# Refining a minibinder against a UpxY antiterminator

The target is a UpxY family transcription antiterminator from Mediterranea, possibly a single domain of the full protein. The binder is a helical miniprotein of 71 residues.

Target sequence: MKSAVPPPQAAPAPRQWLVLYVKSCMERKTAQRLAAMGIESYVPVQTVTRRYSDRLKKMEQLVLPLVVFVHVTPSERRQALTLGAATRYLVLRGQHEPAVIPDEQLRQFRFMLDYSPEAVTFSSTPLAPGDPIRVIKGPLAGLEGELITLEGHHQVFIRLDLLGCAHVAIPVGFVEKRPSR

Starting binder: DEEEKEGFEKIKNWLLEQFGGPDPELEKMFDERLKVITLEDFEELAMQYPVEGDPEIFLERMNKVYERRKQ

Structure prediction before any mutation:
């Protein structure tokens, strides 16, 4: 073996959304440090207005504690773990690579948290598929998700297949069925 | 300390919501276990919960961690 031919240059690896677990109460600080590294992230918080005694108060609520979603190449994936509050990535049982959150699911989840006036509930219990719908009225107009009836109330659901479902009550007149695909 | 107490409370309250909302007896059981379980233990348990979504499995795992730490 006298010499080696350099390997051809690979195309840049695409970014994928992963679930980074962090120490409690460090979600926002970790996102700030990621931004300083040039790494896009999303902390699943919602600003809600709650009646507290005789006053209305805006409160920020973590819908999923301990989680920062990160949009990373393989190199950025390694860099994010160097942060002191970063614990590990979500890896499903029997797998060796971090679980990847589908872009569309995360987009709809962020939309729901950004625009819902009511507190969004996150449920880890597996749910059967609901009816595919689009919201056509109210603050969530444009959201695409699934409709399920729970205890006589209609809920719009956004699935994060790997973690559970985000959902909030919605009047049935605010939705239309999406065409079958 | 105060940061540690906040961490315990945020995770506990989130889990109680997952388990069907406020439940004084379940909260008492959590409070008893959390006197022994470290925050790192509790964070690890909470990280595993969304994957399985089963309160009984979570409580079984928490009890195993609790018993290990008591020794």
């Amino acid at each position: 073996m006298k010499s080696a031919v350099p390997p051809p240059q690979a195309a840049p690896a695409p970014r994928q959304w992963l679930v980074l677990y962090v120490k409690s109460c460090m979600e926002r600080k970790t996102a700030q440090r990621l931004a300083a590294m040039g790494i896009e992230s999303y902390v699943p918080v919602q600003t809600v207005t709650r009646r507290y005694s005789d006053r209305l108060k805006k409160m920020e609520q973590l819908v999923l504690p301990l989680v920062v979603f990160v949009h990373v190449t393989p190199s950025e994936r390694r860099q994010a773990l160097t942060l002191g509050a970063a614990t590990r990535y979500l890896v499903l049982r029997g797998q060796h690579e971090p679980a990847v959150i589908p872009d569309e699911q995360l987009r709809q989840f962020r939309f729901m948290l950004d625009y819902s006036p009511e507190a969004v509930t996150f449920s880890s219990t597996p749910l059967a598929p609901g009816d595919p719908i689009r919201v056509i009225k109210g603050p969530l107009a444009g959201l695409e998700g699934e409709l399920i009836t729970l205890e006589g109330h209609h809920q719009v659901f956004i699935r994060l297949d790997l973690l559970g479902c985000a959902h909030v009550a919605i009047p049935v007149g605010f939705v239309e069925k999406r065409p079958s695909r | 300390d105060e940061e540690e107490k906040e961490g315990f409370e945020k995770i506990k309250n989130w889990l109680l919501e997952q388990f069907g909302g406020p439940d004084p007896e379940l909260e008492k059981m959590f409070d008893e276990r959390l006197k022994v379980i470290t925050l790192e233990d509790f964070e690890e348990l909470a990280m595993q919960y969304p994957v399985e979504g089963d309160p009984e499995i979570f409580l079984e795992r928490m009890n195993k961690v609790y018993e290990r730490r008591k020794q």

The site combines strand residues such as Tyr21, Arg88 and Phe122 with loops around Ser24, Pro65 and Ser124. From the binder's first helix, Trp14 lies against target Leu64 and Pro65, and Gln18 hydrogen-bonds to the backbone of target Phe122 and Ser124. The third helix contributes binder Glu43, Glu44, Met47 and Tyr49.

All structures and binding changes described here are computed, and none has been measured. Each round makes substitutions in the best binder so far, called the current lead.

## Round 1: E43Q/G53T

Carrying E43Q/G53T, the binder is predicted to bind far more weakly than the starting design. Originally, binder Glu43 in helix 3 hydrogen-bonds to the side chain and backbone of target Ser24 and rests against Lys23, Ser24 and Leu66. Gly53, in a binder loop, only grazes target Ser124 and Thr125.

The variant cannot be placed reliably on the target, so its contacts are unknown. Losing a charge or stiffening the loop could each be responsible. The starting design remains the lead.

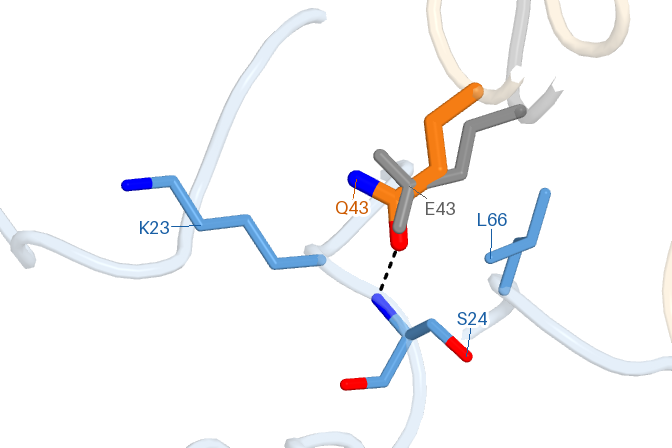
E43Q beside target Lys23, Ser24 and Leu66, with the old side chain gray, the new one orange and target residues blue. Here and below, any dashes link polar atoms that lie close in one sampled model; the description keeps to bonds found in a majority of the models.

## Round 2: E6R

With E6R in place, predicted binding is about the same. Glutamate and arginine at this helix 1 position both lie against target Cys25, a contact that apparently depends little on charge. Elsewhere, binder Pro50 meets target Phe122, while binder Gln18 loses its bond to that residue. The substitution is not kept.

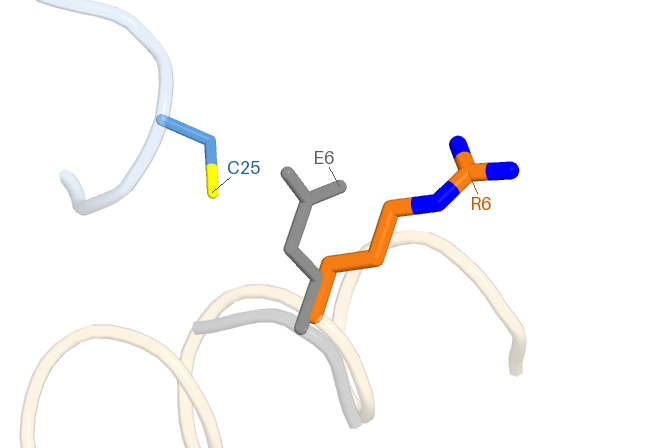
E6R next to target Cys25.

## Round 3: P50K

The modelled interface after P50K is about as stable as before. Binder Pro50, in helix 3, only skims target Ser124 and Leu163. Lysine reaches target Leu64 and Val67 and hydrogen-bonds to the Pro65 backbone, while the backbone of binder Gly53 bonds to target Thr125.

The cost of placing a charge among nonpolar groups may cancel the added contacts. The lead is unchanged.

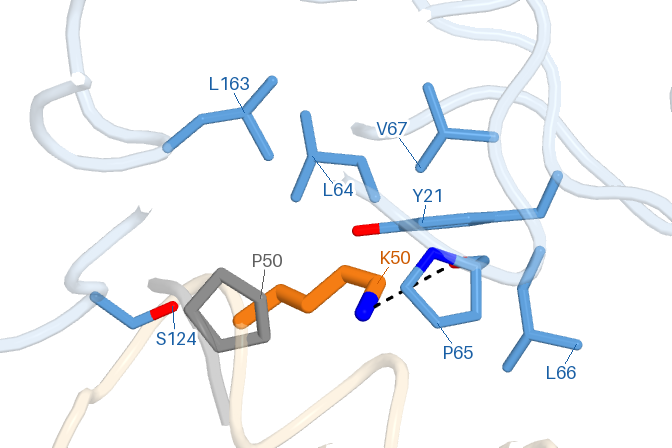
P50K with target Leu64, Pro65, Val67, Ser124 and Leu163.

## Round 4: E17S/E44K/V51L

The E17S/E44K/V51L variant is a weaker predicted binder than the current lead. In helix 3, binder Glu44 forms a salt bridge with target Arg88, whereas lysine finds no stable partner. Binder Leu51 settles against target Leu90, which valine only brushed. In helix 1, serine gives up Glu17's marginal contact with target Thr121.

The lost salt bridge is a plausible cause, though it is not tested separately. All three substitutions are dropped.

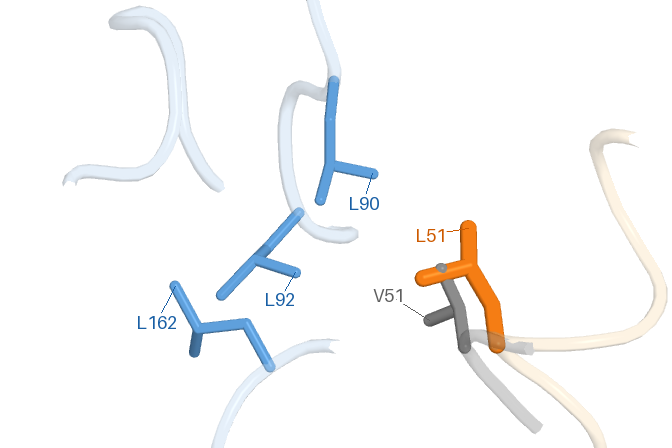
V51L near target Leu90, Leu92 and Leu162.

## Round 5: E43D

The interaction made by the E43D variant loses a great deal of predicted strength. Aspartate keeps the charge, the hydrogen bonds to target Ser24 and the contact with Leu66, but no longer rests on Lys23.

Being one carbon shorter, it may reach Ser24 only with poorer geometry. Even a conservative substitution can be costly, and the lead keeps Glu43.

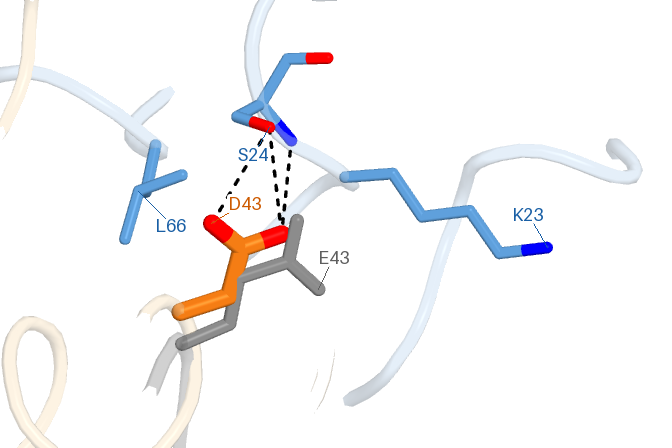
E43D beside target Lys23, Ser24 and Leu66.

## Round 6: M47I

For M47I, predicted binding improves. Binder Met47, in helix 3, lies against target Tyr21, Leu66 and Thr87, and its backbone hydrogen-bonds to Tyr21. Isoleucine retains only the packing against Tyr21 and Leu66. Binder Pro50 also meets target Phe122, as binder Gln18 loses its bond there.

The contacts offer no obvious reason for the gain, although a less flexible side chain may suit this surface. The M47I variant becomes the current lead.

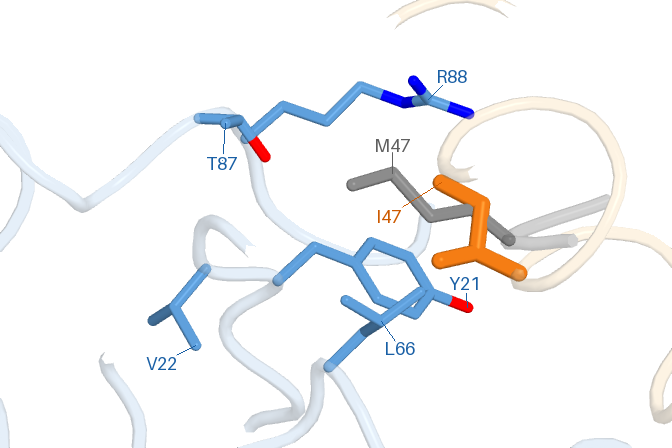
M47I among target Tyr21, Val22, Leu66, Thr87 and Arg88.

## Round 7: K10R/I47L/P50K

Carrying K10R/I47L/P50K, the binder is impaired in predicted binding. Binder Arg10, in helix 1, touches target Cys25 as lysine did, and Leu47 has the same target partners as isoleucine. Binder Lys50 trades proline's contact with target Phe122 for Val67 and a bond to the Pro65 backbone. Binder Gln18 and Gly53 gain bonds to target Phe122 and Thr125, respectively.

These contacts do not account for the decline, and the lead stays as it is.

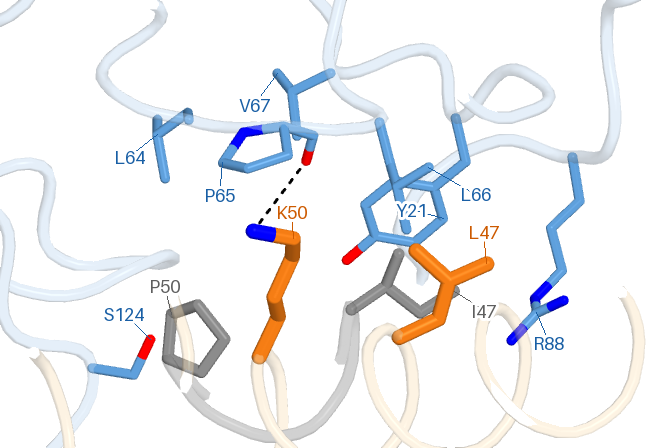
I47L and P50K with target Tyr21, Leu64, Pro65, Leu66, Val67, Arg88 and Ser124.

## Round 8: I47L

With I47L alone, the binder is expected to bind far worse. Leucine still lies against target Tyr21 and Leu66, so the partners give no explanation.

Leucine branches one carbon farther from the backbone than isoleucine, which suggests that shape matters here beyond hydrophobicity. It may also have contributed to the previous round's decline. Binder Ile47 stays.

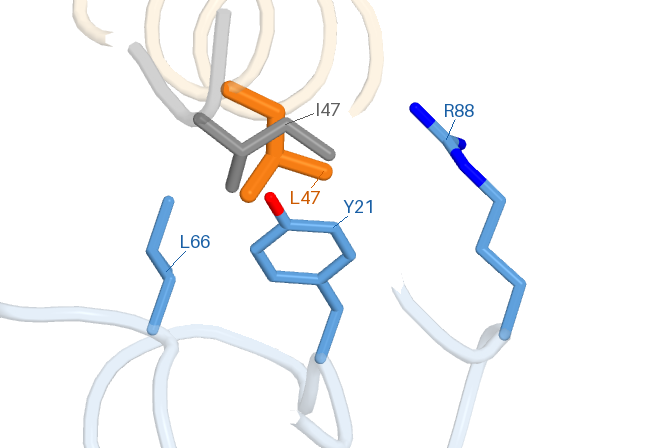
I47L beside target Tyr21, Leu66 and Arg88.

## Round 9: P50H/E52H

The interface after P50H/E52H is predicted to be more stable. Binder His50 lies against target Tyr21 and Leu64, where proline touched Phe122. Next along helix 3, His52 makes no lasting contact, and the glutamate it replaces only grazed target Arg93. Binder Gln18 gains bonds to the target's Phe122 and Ser124 backbone, and binder Tyr49 meets Ser124, while binder Ile47 leaves target Leu66.

A ring may suit the surface by Tyr21 and Leu64, but neither histidine is tested alone. Both enter the lead.

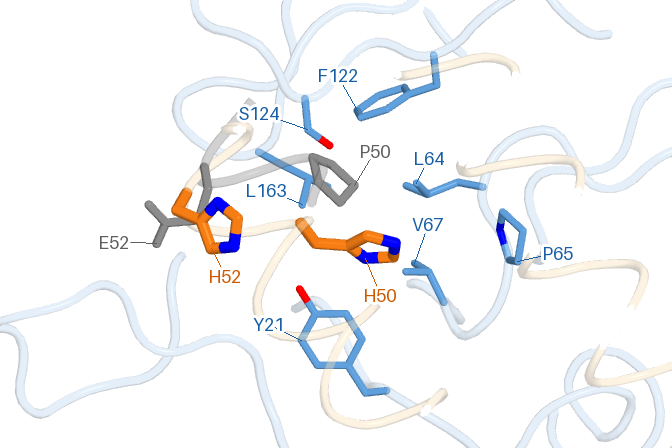
P50H and E52H with target Tyr21, Leu64, Pro65, Val67, Phe122, Ser124 and Leu163.

## Round 10: E6Y/E44H

The E6Y/E44H variant is a far weaker binder in the model. Binder Tyr6 only skims target Cys25 and Glu60, loosening glutamate's contact with Cys25. Binder His44 cannot sustain the salt bridge to target Arg88, and binder Gly53 loses its bond to target Thr125.

Removing the acid at position 44 again accompanies a decline, though tyrosine may share the blame. Neither substitution is kept.

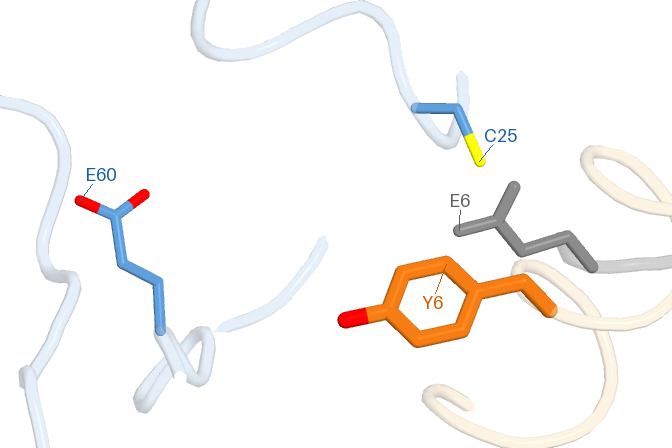
E6Y near target Cys25 and Glu60.

## Round 11: E43Y

The interaction made by the E43Y variant loses much of its computed strength. Tyrosine covers target Lys23, Ser24 and Leu66, but the hydrogen bonds to Ser24 disappear.

Together with the glutamine and aspartate variants, this suggests that binder position 43 needs both a carboxylate and the right reach. Glu43 is retained.

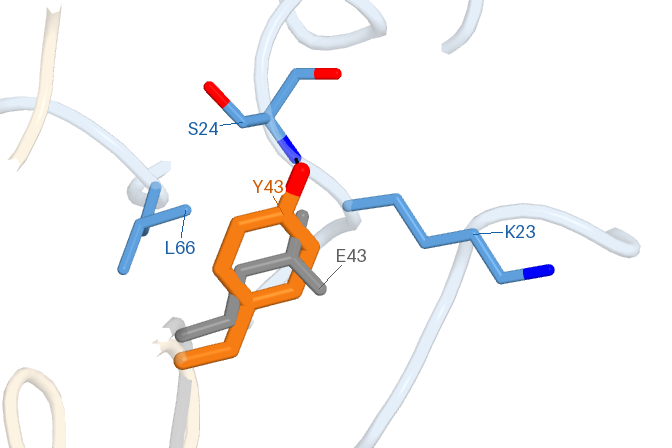
E43Y beside target Lys23, Ser24 and Leu66.

## Round 12: E56K

For E56K, predicted binding is essentially unchanged. Neither side chain at this position in binder helix 4 holds a contact with the target, which probably explains why reversing the charge matters so little. The lead keeps glutamate.

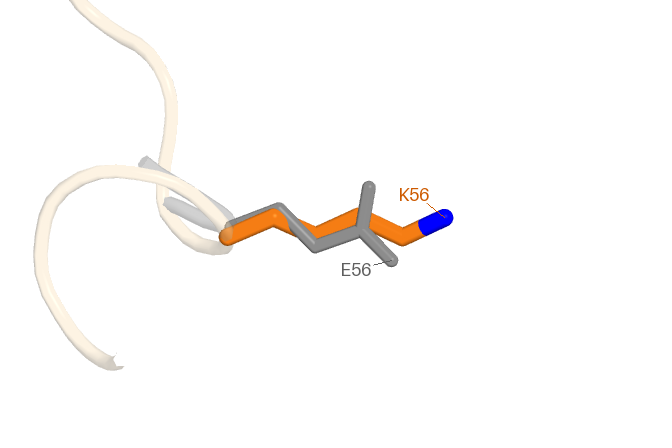
E56K, with no target residue close enough to be drawn.

## Round 13: K10Q

Carrying K10Q, the binder shows about the same predicted binding. In the current lead, binder Lys10 only brushes target Cys25, while glutamine rests against target Pro65. The new contact is apparently too minor to matter, and it is not carried forward.

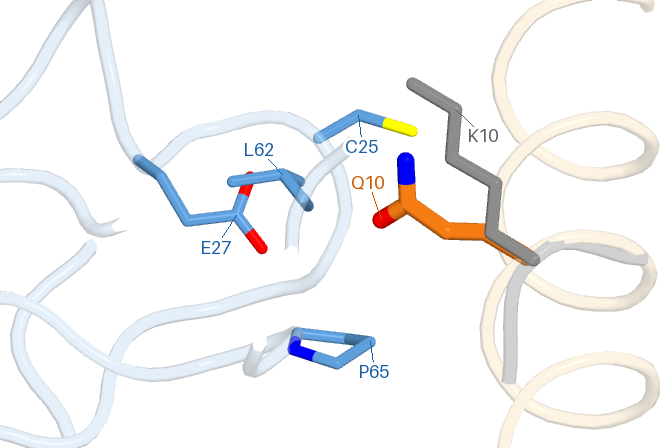
K10Q with target Cys25, Glu27, Leu62 and Pro65.

## Round 14: E6D/Q18T/R61Q

With E6D/Q18T/R61Q in place, the binder is predicted to bind worse. Binder Asp6 preserves the contact with target Cys25, and binder position 61, in helix 4, has no steady partner before or after. Binder Thr18 loses glutamine's hydrogen bonds to the backbone of target Phe122 and Ser124. Binder Trp14 also loses its bond to the target's Val63 backbone.

Threonine's short reach is a likely cause, though it is not isolated. The lead is unchanged.

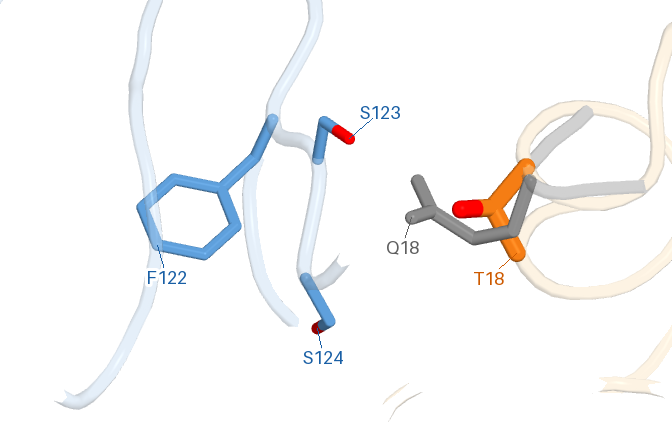
Q18T beside target Phe122, Ser123 and Ser124.

## Round 15: E44Q/I47L

The modelled interface after E44Q/I47L is far less stable. Binder Gln44 reduces the salt bridge with target Arg88 to a hydrogen bond. Binder Leu47 adds target Leu66 to the Tyr21 contact, while binder His50 leaves Tyr21 and bonds to the target's Pro65 backbone.

Leucine alone was already very costly in an earlier lead, so the effect of losing the charge is uncertain. Both substitutions are dropped.

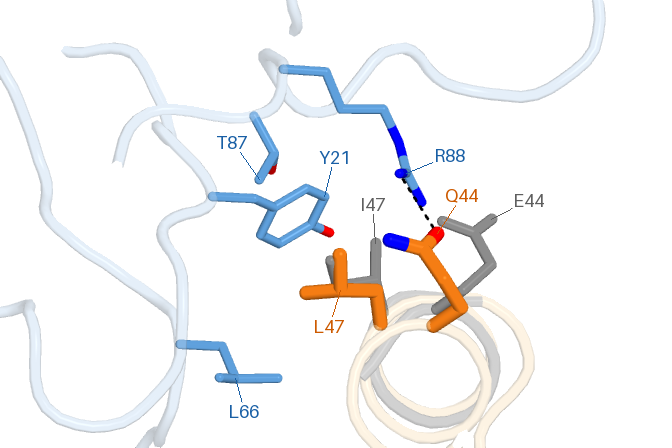
E44Q and I47L with target Tyr21, Leu66, Thr87 and Arg88.

## Round 16: E17Q/I47W/H50I

The E17Q/I47W/H50I variant is a stronger predicted binder than the current lead. Binder Trp47 extends isoleucine's contact with target Tyr21 to Val19 and Leu90. Binder Ile50 keeps target Leu64 but releases Tyr21, and Gln17 grazes target Thr121 as glutamate did.

Binder Glu43 and Glu44 now hydrogen-bond to target Tyr21. In exchange, Glu43 leaves target Lys23 and Leu66, and binder Ile11 also leaves Leu66. The broad indole ring plausibly covers more nonpolar surface, perhaps with isoleucine making room, but their effects cannot be separated. All three substitutions are kept.

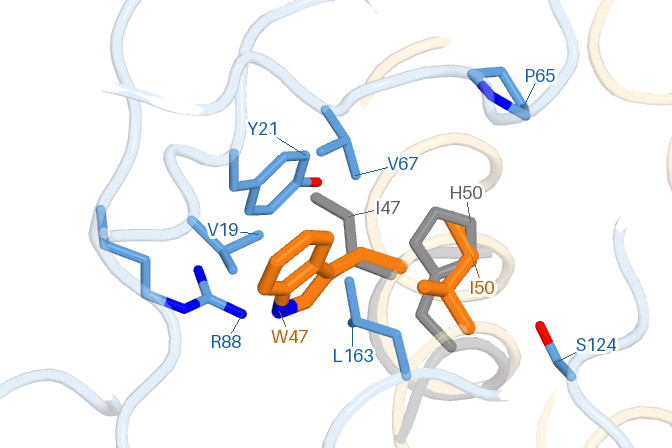
I47W and H50I with target Val19, Tyr21, Pro65, Val67, Arg88, Ser124 and Leu163.

## What this target wants from a binder

The best design overall carries E17Q/I47W/P50I/E52H. It is predicted to bind far better than the starting design, with a confidently modelled interface.

Final binder: DEEEKEGFEKIKNWLLQQFGGPDPELEKMFDERLKVITLEDFEELAWQYIVHGDPEIFLERMNKVYERRKQ

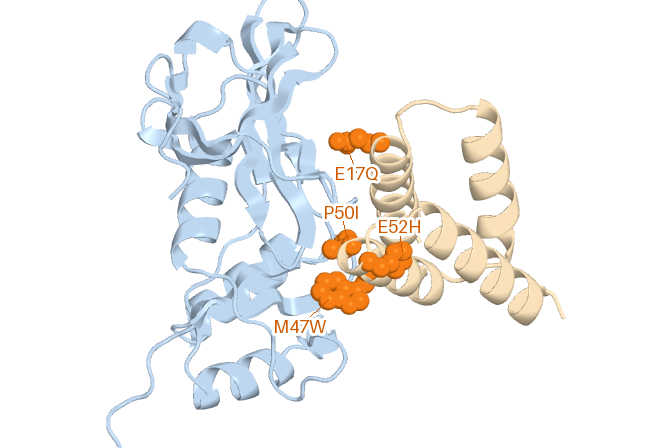
The final complex, with the target pale blue, the binder pale orange and side chains that differ from the start as orange spheres.

The predictions favor glutamate at binder position 43, bonded to target Ser24, and argue against shortening it or substituting an aromatic ring. They also support keeping binder Glu44 opposite target Arg88 and binder Gln18 against the target backbone at Phe122 and Ser124, although these are only ever changed alongside other positions.

The favored nonpolar contacts center on binder position 47, facing target Tyr21. Isoleucine helps there, tryptophan features in the best combination, and leucine is best avoided. Beside it, histidine or isoleucine at position 50 covers target Leu64 in improved designs, whereas lysine brings no gain. Binder Trp14, never substituted, rests on target Leu64 and Pro65.

Single substitutions at binder positions 6, 10 and 56 make little predicted difference. The predictions favor refining the shape of the nonpolar contacts in helix 3 while preserving the polar anchors around them.